# A minibinder against a DUF3795 domain-containing protein

The target is a DUF3795 domain-containing protein from the PVC group of bacteria, possibly just one domain of it.

Target sequence: MEIAFCGIFCAACELHLKGNKDGKKCKGCTHPSMESKCAVFLCAKEKKVVNCGLCDSFESCEKLIKHHEKPLYRQVARRTCARVKKDGLAAAAAELKTRWTCAACGKLFPWNTTGTCPHCGKQVAVLSEKDG

The site consists mostly of loops, including the N-terminus, T30 to S33 and K48 to C55, along with a helix carrying L89, A90 and A93. A 78-residue minibinder meets it mainly through β-strands.

Starting binder: GFRFDVSGGGATVERRITDRKYMAAFVFEQNGRFYAFVAALDKNDNNLPYSTTLEARTAEEMARALERTYEELVPLLQ

Backbone model:
């Protein structure tokens, strides 16, 4: 799965790519069998929106604004929702896939990386305020 | 071809690639447009290293996009 309802890029999420400490991988919020107590997830399912950036209330939704306040990866997620609104979901997903694909080995790397690709060891750009 | 009914808020479509691998797509309609989150899955529903996001103006256009995606996946995941 790629962009979550809330704008997190699940395709490059460590829990999706590697799994938790027991090796169980997160399916991503847009997977139909996904279950979550997250208020943003529950709202998106009830309102039947594919991404919060495409919700009529995106700009003013306090639950979403609060969800996106911190930490950095959620602030990035808010900018991703804004990109989805501006450019469309598929175009935003394609750009994010390029951003989180290692240029040296061609594999996705997690956006919470500390600066090296876990597959090939080459240096990659860490998550920053410019992302999203 | 691919058939889906999104009137209930979303649709899952699946097509076999091998005995142990299949393509799944989760298709949605919002504001007159169609969206699909496409994954390749193993027989235990674990994600294989493939995904794509599709967007189309009509259900017919989405069905064609899913068909092209499946045709690309078959040789890739043999």
């Amino acid at each position: 799965m790629e962009i979550a309802f809330c704008g997190i890029f699940c395709a490059a999420c460590e829990l999706h790519l590697k799994g938790n400490k027991d090796g169980k991988k997160c399916k991503g919020c847009t997977h139909p069998s996904m279950e979550s107590k997250c208020a943003v997830f529950l709202c998106a399912k009830e309102k039947k929106v594919v991404n919060c950036g495409l919700c009529d209330s995106f700009e003013s939704c306090e639950k979403l604004i609060k969800h996106h306040e911190k930490p950095l990866y959620r602030q990035v997620a808010r900018r991703t929702c804004a990109r989805v609104k501006k450019d469309g979901l598929a175009a935003a997903a394609a750009e994010l896939k390029t951003r989180w694909t290692c240029a040296a080995c061609g594999k996705l790397f997690p956006w919470n990386t500390t600066g090296t690709c876990p597959h090939c060891g080459k240096q990659v750009a860490v998550l920053s305020e410019k992302d999203g | 071809g691919f058939r889906f009914d999104v009137s209930g808020g979303g649709a899952t479509v699946e097509r076999r690639i091998t005995d142990r691998k299949y393509m799944a797509a989760f298709v949605f309609e919002q504001n007159g447009r169609f969206y699909a989150f496409v994954a390749a899955l193993d027989k235990n529903d674990n994600n294989l290293p493939y995904s794509t996001t599709l967007e189309a103006r009509t259900a017919e256009e989405m069905a064609r996009a899913l068909e092209r995606t499946y045709e690309e996946l078959v040789p890739l995941l043999q």

All structures and outcomes here are computed predictions, with no assay behind them. Each step mutates the incumbent, the best design so far. Mutations are always in the binder and come in pairs, so neither can be judged alone.

## The sheet face and its rim

Q: Binder N47 rests against target H16, while binder T53 hydrogen-bonds to target E2 and packs on L89, A90 and A93. Do N47→L and T53→S make a better or a worse binder?

A: A far worse one, the prediction says, with no reliable pose. Serine keeps the hydroxyl but lacks a methyl that may fit against the helix, and leucine removes a polar group.

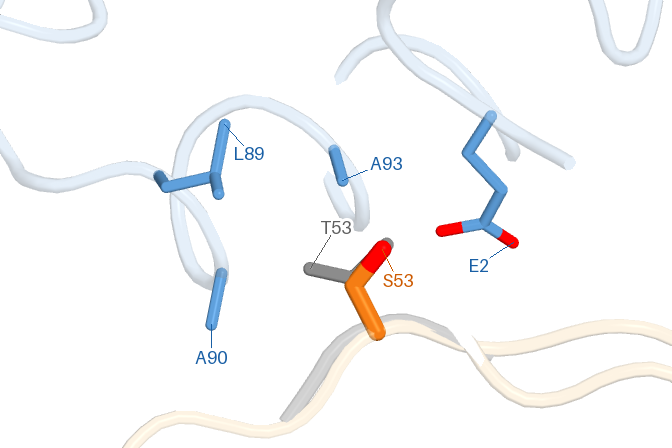
T53→S on the incumbent's pose near target E2, L89, A90 and A93, with the old side chain gray, the new one orange and target residues blue. In every panel, a dashed line is a polar contact in that particular model; only those that persist from model to model count as bonds in the text.

Q: Binder F26 contacts target M1, H31 and P32, and binder Y35 contacts target V50, L54 and L89. Could F26→Y with Y35→M weaken the interaction?

A: Yes, severe weakening is predicted, and the model cannot place the binder confidently. Methionine may cover that hydrophobic patch less well than tyrosine does.

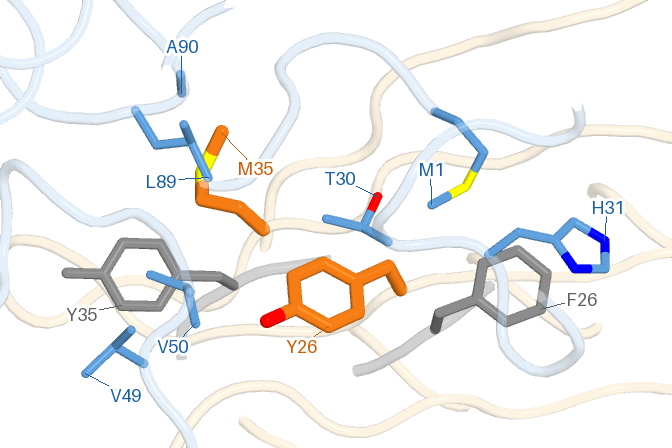
F26→Y and Y35→M with target M1, H31, V50 and L89.

Q: Binder T12 grazes target P32, while binder Q30 packs on target V49 and hydrogen-bonds to the backbone of V50 and L54. Would adopting T12→F and Q30→K improve our hit?

A: No, it is a large predicted setback, leaving no trustworthy pose. Lysine can only donate hydrogen bonds, so it may be a poor substitute for glutamine's amide.

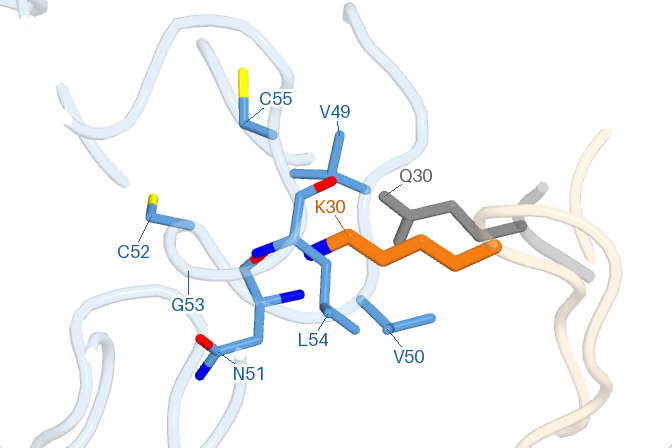
Q30→K on the incumbent's pose beside target V49, V50 and L54.

Q: Binder N47 sits on target H16, and binder T52 lies at the fringe of target E2 and K97. Do N47→Q and T52→Y leave the target bound more firmly?

A: No, much less firmly in the model, and the docking becomes uncertain. Both side chains grow and may crowd the rim.

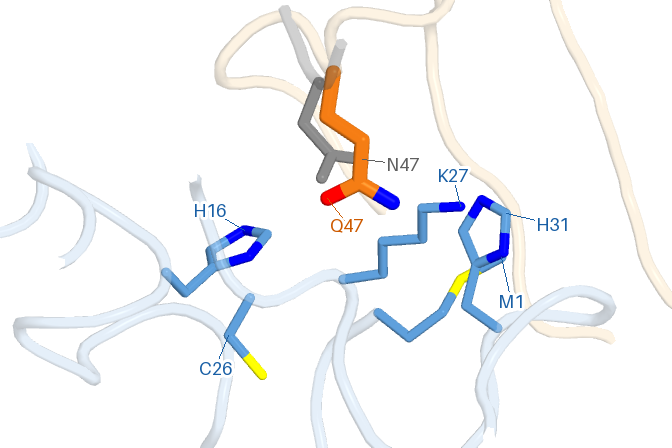
N47→Q near target H16, K27 and H31.

Q: Binder Y35 and T53 both pack on target L89, and T53 also bonds to target E2. Does binding survive Y35→W and T53→I intact?

A: No, predicted binding drops sharply, without a dependable pose. Isoleucine has no hydroxyl for E2, and tryptophan may be too bulky.

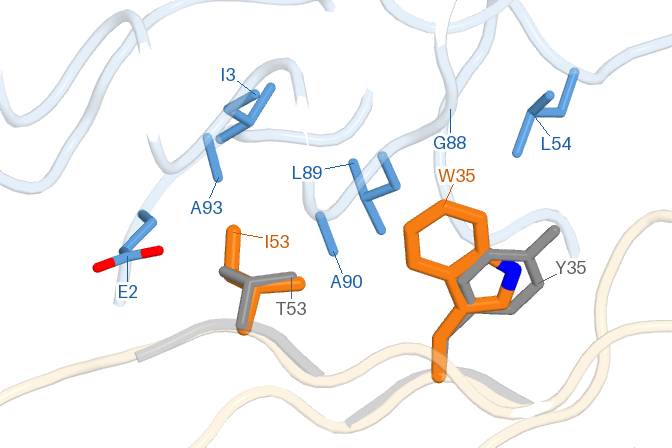
T53→I and Y35→W on the incumbent's pose with target E2, L54, L89 and A93.

Q: Binder F37 packs on target M1, T30 and L89, while binder S51 hydrogen-bonds to target E2 and, through its backbone, K97. Is the binder better or worse with F37→E and S51→R?

A: Far worse, as computed, and no convincing complex emerges. Glutamate probably buries a charge in a nonpolar spot, and arginine may not fit where serine does.

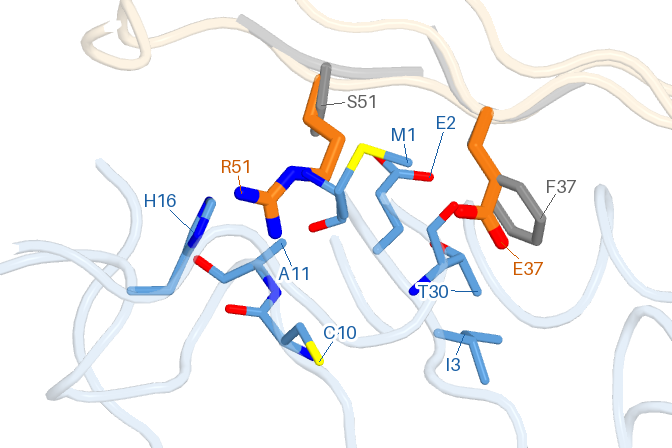
F37→E and S51→R on the incumbent's pose near target M1, E2 and T30.

## Strand 2 and its surroundings

Q: Binder F28 lies against target V50, and binder T58 has no lasting target contact. Could F28→M with T58→S weaken the interaction?

A: Unlikely; it is predicted to strengthen it, and this variant becomes the incumbent. M28 reaches target K48 as well as V50, although binder F26 loses M1 and H31. S58 still makes no steady contact, so a better fit by the flexible methionine is the likelier explanation.

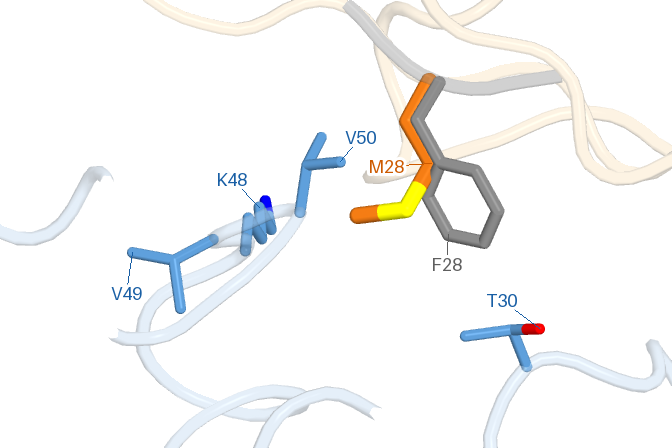
F28→M with target K48, V49 and V50.

Q: Binder G9 brushes target K48, and binder F26 now packs only on target P32. Would swapping in G9→S and F26→W improve our hit?

A: No, the prediction is a lateral change, and the incumbent stays. Both new residues keep the old contacts, while binder M28 loses target K48 and binder N47 loses target H16. The larger ring apparently finds nothing extra to grip.

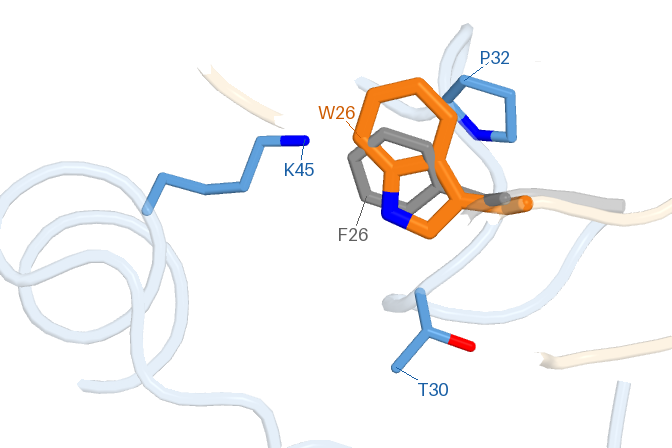
F26→W near target T30, P32 and K45.

Q: Binder S7 and E29 each make only glancing contact with target K48. With S7→N and E29→I, is the target held more firmly?

A: No, it is expected to be held much less firmly. N7 has no steady contact, I29 still skims K48, and binder Q30 gains packing on target L54. These small shifts do not explain the drop, though losing a negative charge near K48 might contribute.

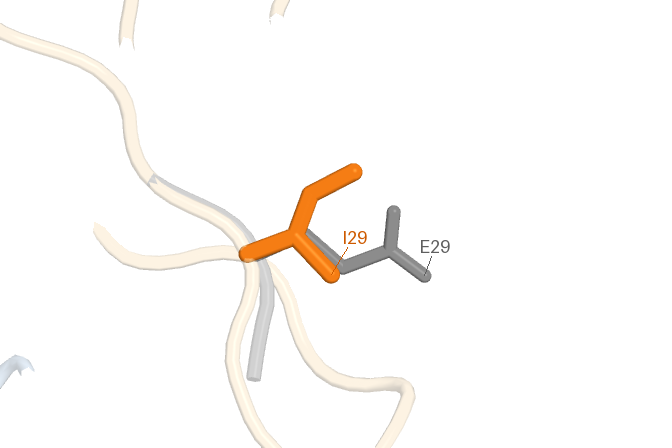
E29→I, with no target residue close enough to be drawn.

Q: Binder F26 rests on target P32, and binder T52 only skirts target E2 and K97. Does binding survive F26→L and T52→E?

A: Yes, and it improves in the prediction, giving a new incumbent. E52 forms a salt bridge with target K97 despite the nearby like charge of E2. L26 lightly touches target T30, P32 and K45.

Elsewhere, binder D45's backbone bonds to target H31 and binder N47 bonds to target K27's backbone, while binder Y35 loses L54 and F37 loses M1. The salt bridge and new hydrogen bonds plausibly outweigh the lost packing.

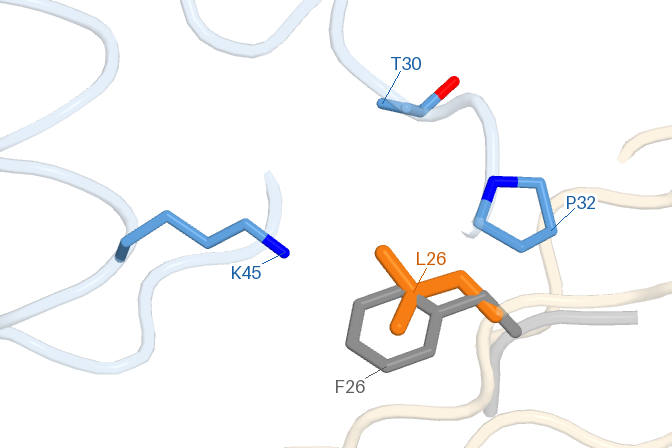
F26→L near target T30, P32 and K45.

## The D45 loop and its flanking strands

Q: Binder A25 grazes target P32, and binder D45 makes the backbone bond to target H31. Do A25→Y and D45→L give a better or a worse binder?

A: A much worse one, by prediction. Neither new residue keeps steady contact, and binder T53 loses target A93, although Y35 regains L54. Aspartate may hold the loop in the shape its backbone bond requires.

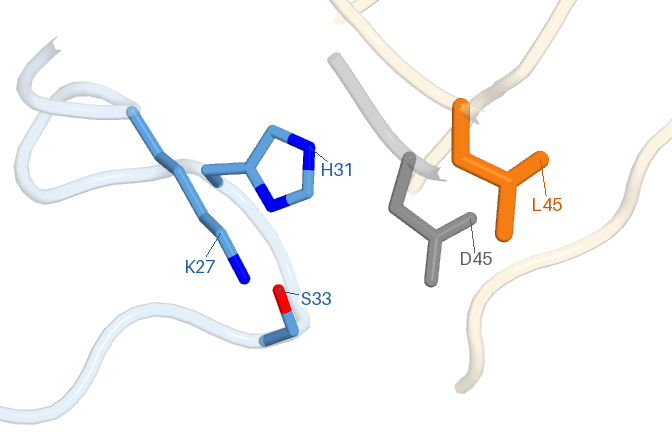
D45→L near target K27, H31 and S33.

Q: Binder Y35 covers target V50 and L89, while binder S51 packs on target M1 and bonds to E2 and K97. Could Y35→W with S51→N weaken the interaction?

A: Yes, it likely weakens it greatly, as the model finds no reliable pose. Both positions may have little room for a larger side chain.

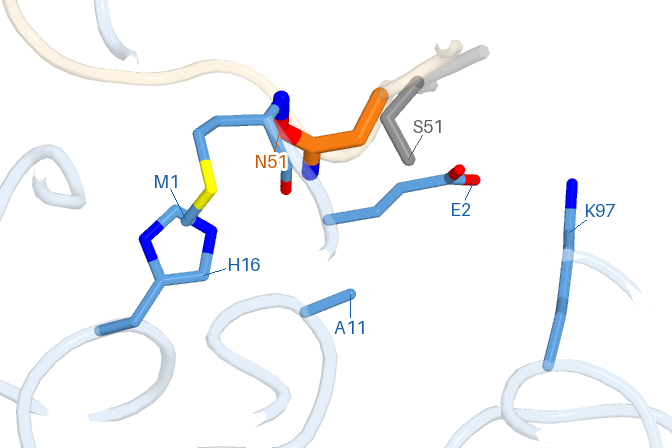
S51→N with target M1, E2 and K97.

Q: Binder F37 spans target T30, V50 and L89, and binder E52 pairs with target K97. Would replacing the incumbent with the F37→L, E52→Q variant improve our hit?

A: No, a major setback is predicted. L37 no longer reaches L89, and neutral Q52 loses the salt bridge; both losses probably matter. Binder T12, Q30 and L41 also shed packing contacts, though Y35 regains target L54.

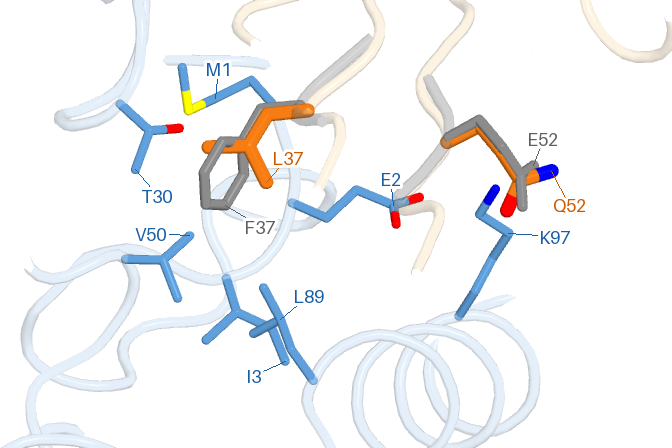
F37→L and E52→Q with target T30, V50, L89 and K97.

Q: Binder V38 only brushes target M1, and binder E52 bridges to target K97. Do V38→P and E52→Q hold the target more firmly?

A: No, less firmly, as modelled. P38 has no steady contact, the salt bridge goes, and so do the hydrogen bonds from binder D45 and N47. Proline may distort strand 3, but two declines with E52→Q suggest that the charge is useful.

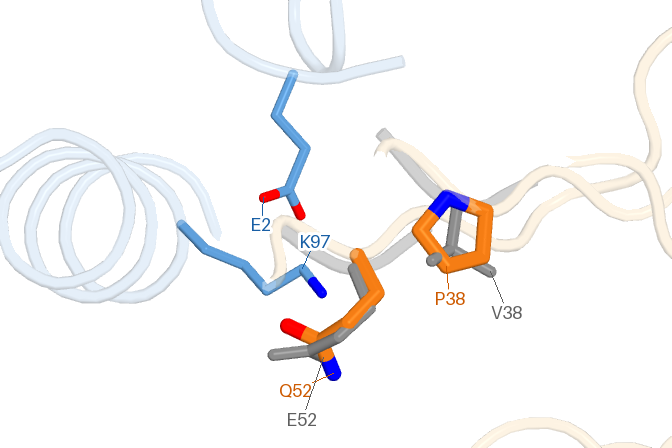
E52→Q and V38→P, with target E2 and K97.

Q: Binder T12 now packs on target P32, and binder D45 bonds to target H31. Does binding come through T12→V and D45→P intact?

A: No, it is predicted to weaken greatly. V12 keeps P32, but P45 loses its contact, and binder N47 lets go of target H16 and K27. Proline lacks a backbone NH and probably reshapes the loop.

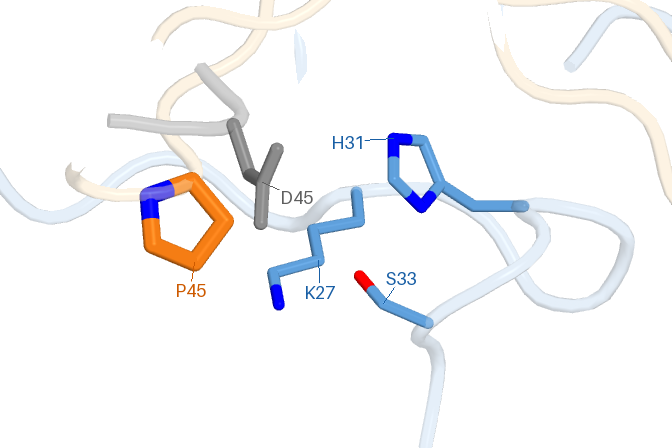
D45→P near target K27, H31 and S33.

Q: Binder S51 bonds to target E2 and K97, and binder E52 forms the salt bridge to K97. Do S51→F and E52→D make the binder better or worse?

A: Far worse in the calculation, with no credible pose. Phenylalanine replaces a small hydroxyl group with a bulky ring, and aspartate may be too short to reach K97.

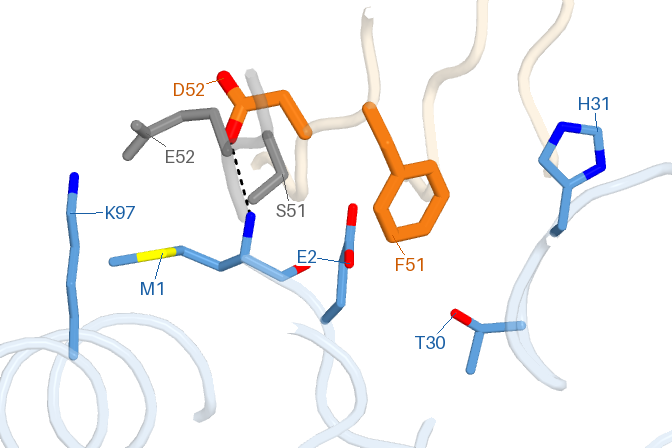
S51→F and E52→D near target M1, E2 and K97.

## The whole interface

The best design carries F26→L, F28→M, T52→E and T58→S. It is predicted to bind far better than the starting binder, with a confidently modelled interface.

Final binder: GFRFDVSGGGATVERRITDRKYMAALVMEQNGRFYAFVAALDKNDNNLPYSETLEARSAEEMARALERTYEELVPLLQ

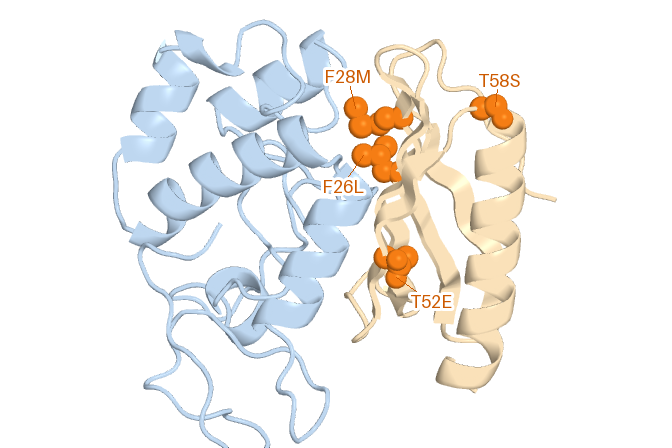
The final complex, with the target pale blue, the binder pale orange and the mutated side chains as orange spheres.

Subject to the pairing of mutations, the predictions favor hydrophobic cover for target V50 and L89, supplied by binder Y35 and F37, with flexible M28 reaching target F5, K48 and V50. Position 26 does not seem to need a ring.

Around this patch, they favor precise polar contacts. Binder Q30 and E55 bond to the target's backbone, though E55 is never varied. Small hydroxyl-bearing S51 and T53 meet target E2, glutamate 52 reaches target K97, and D45 and N47 hold the loop against target H31, K27 and H16.

The predictions argue against enlarging S51, replacing Y35, F37 or T53, putting lysine at 30, neutralizing E52 or E29, and placing leucine or proline at 45.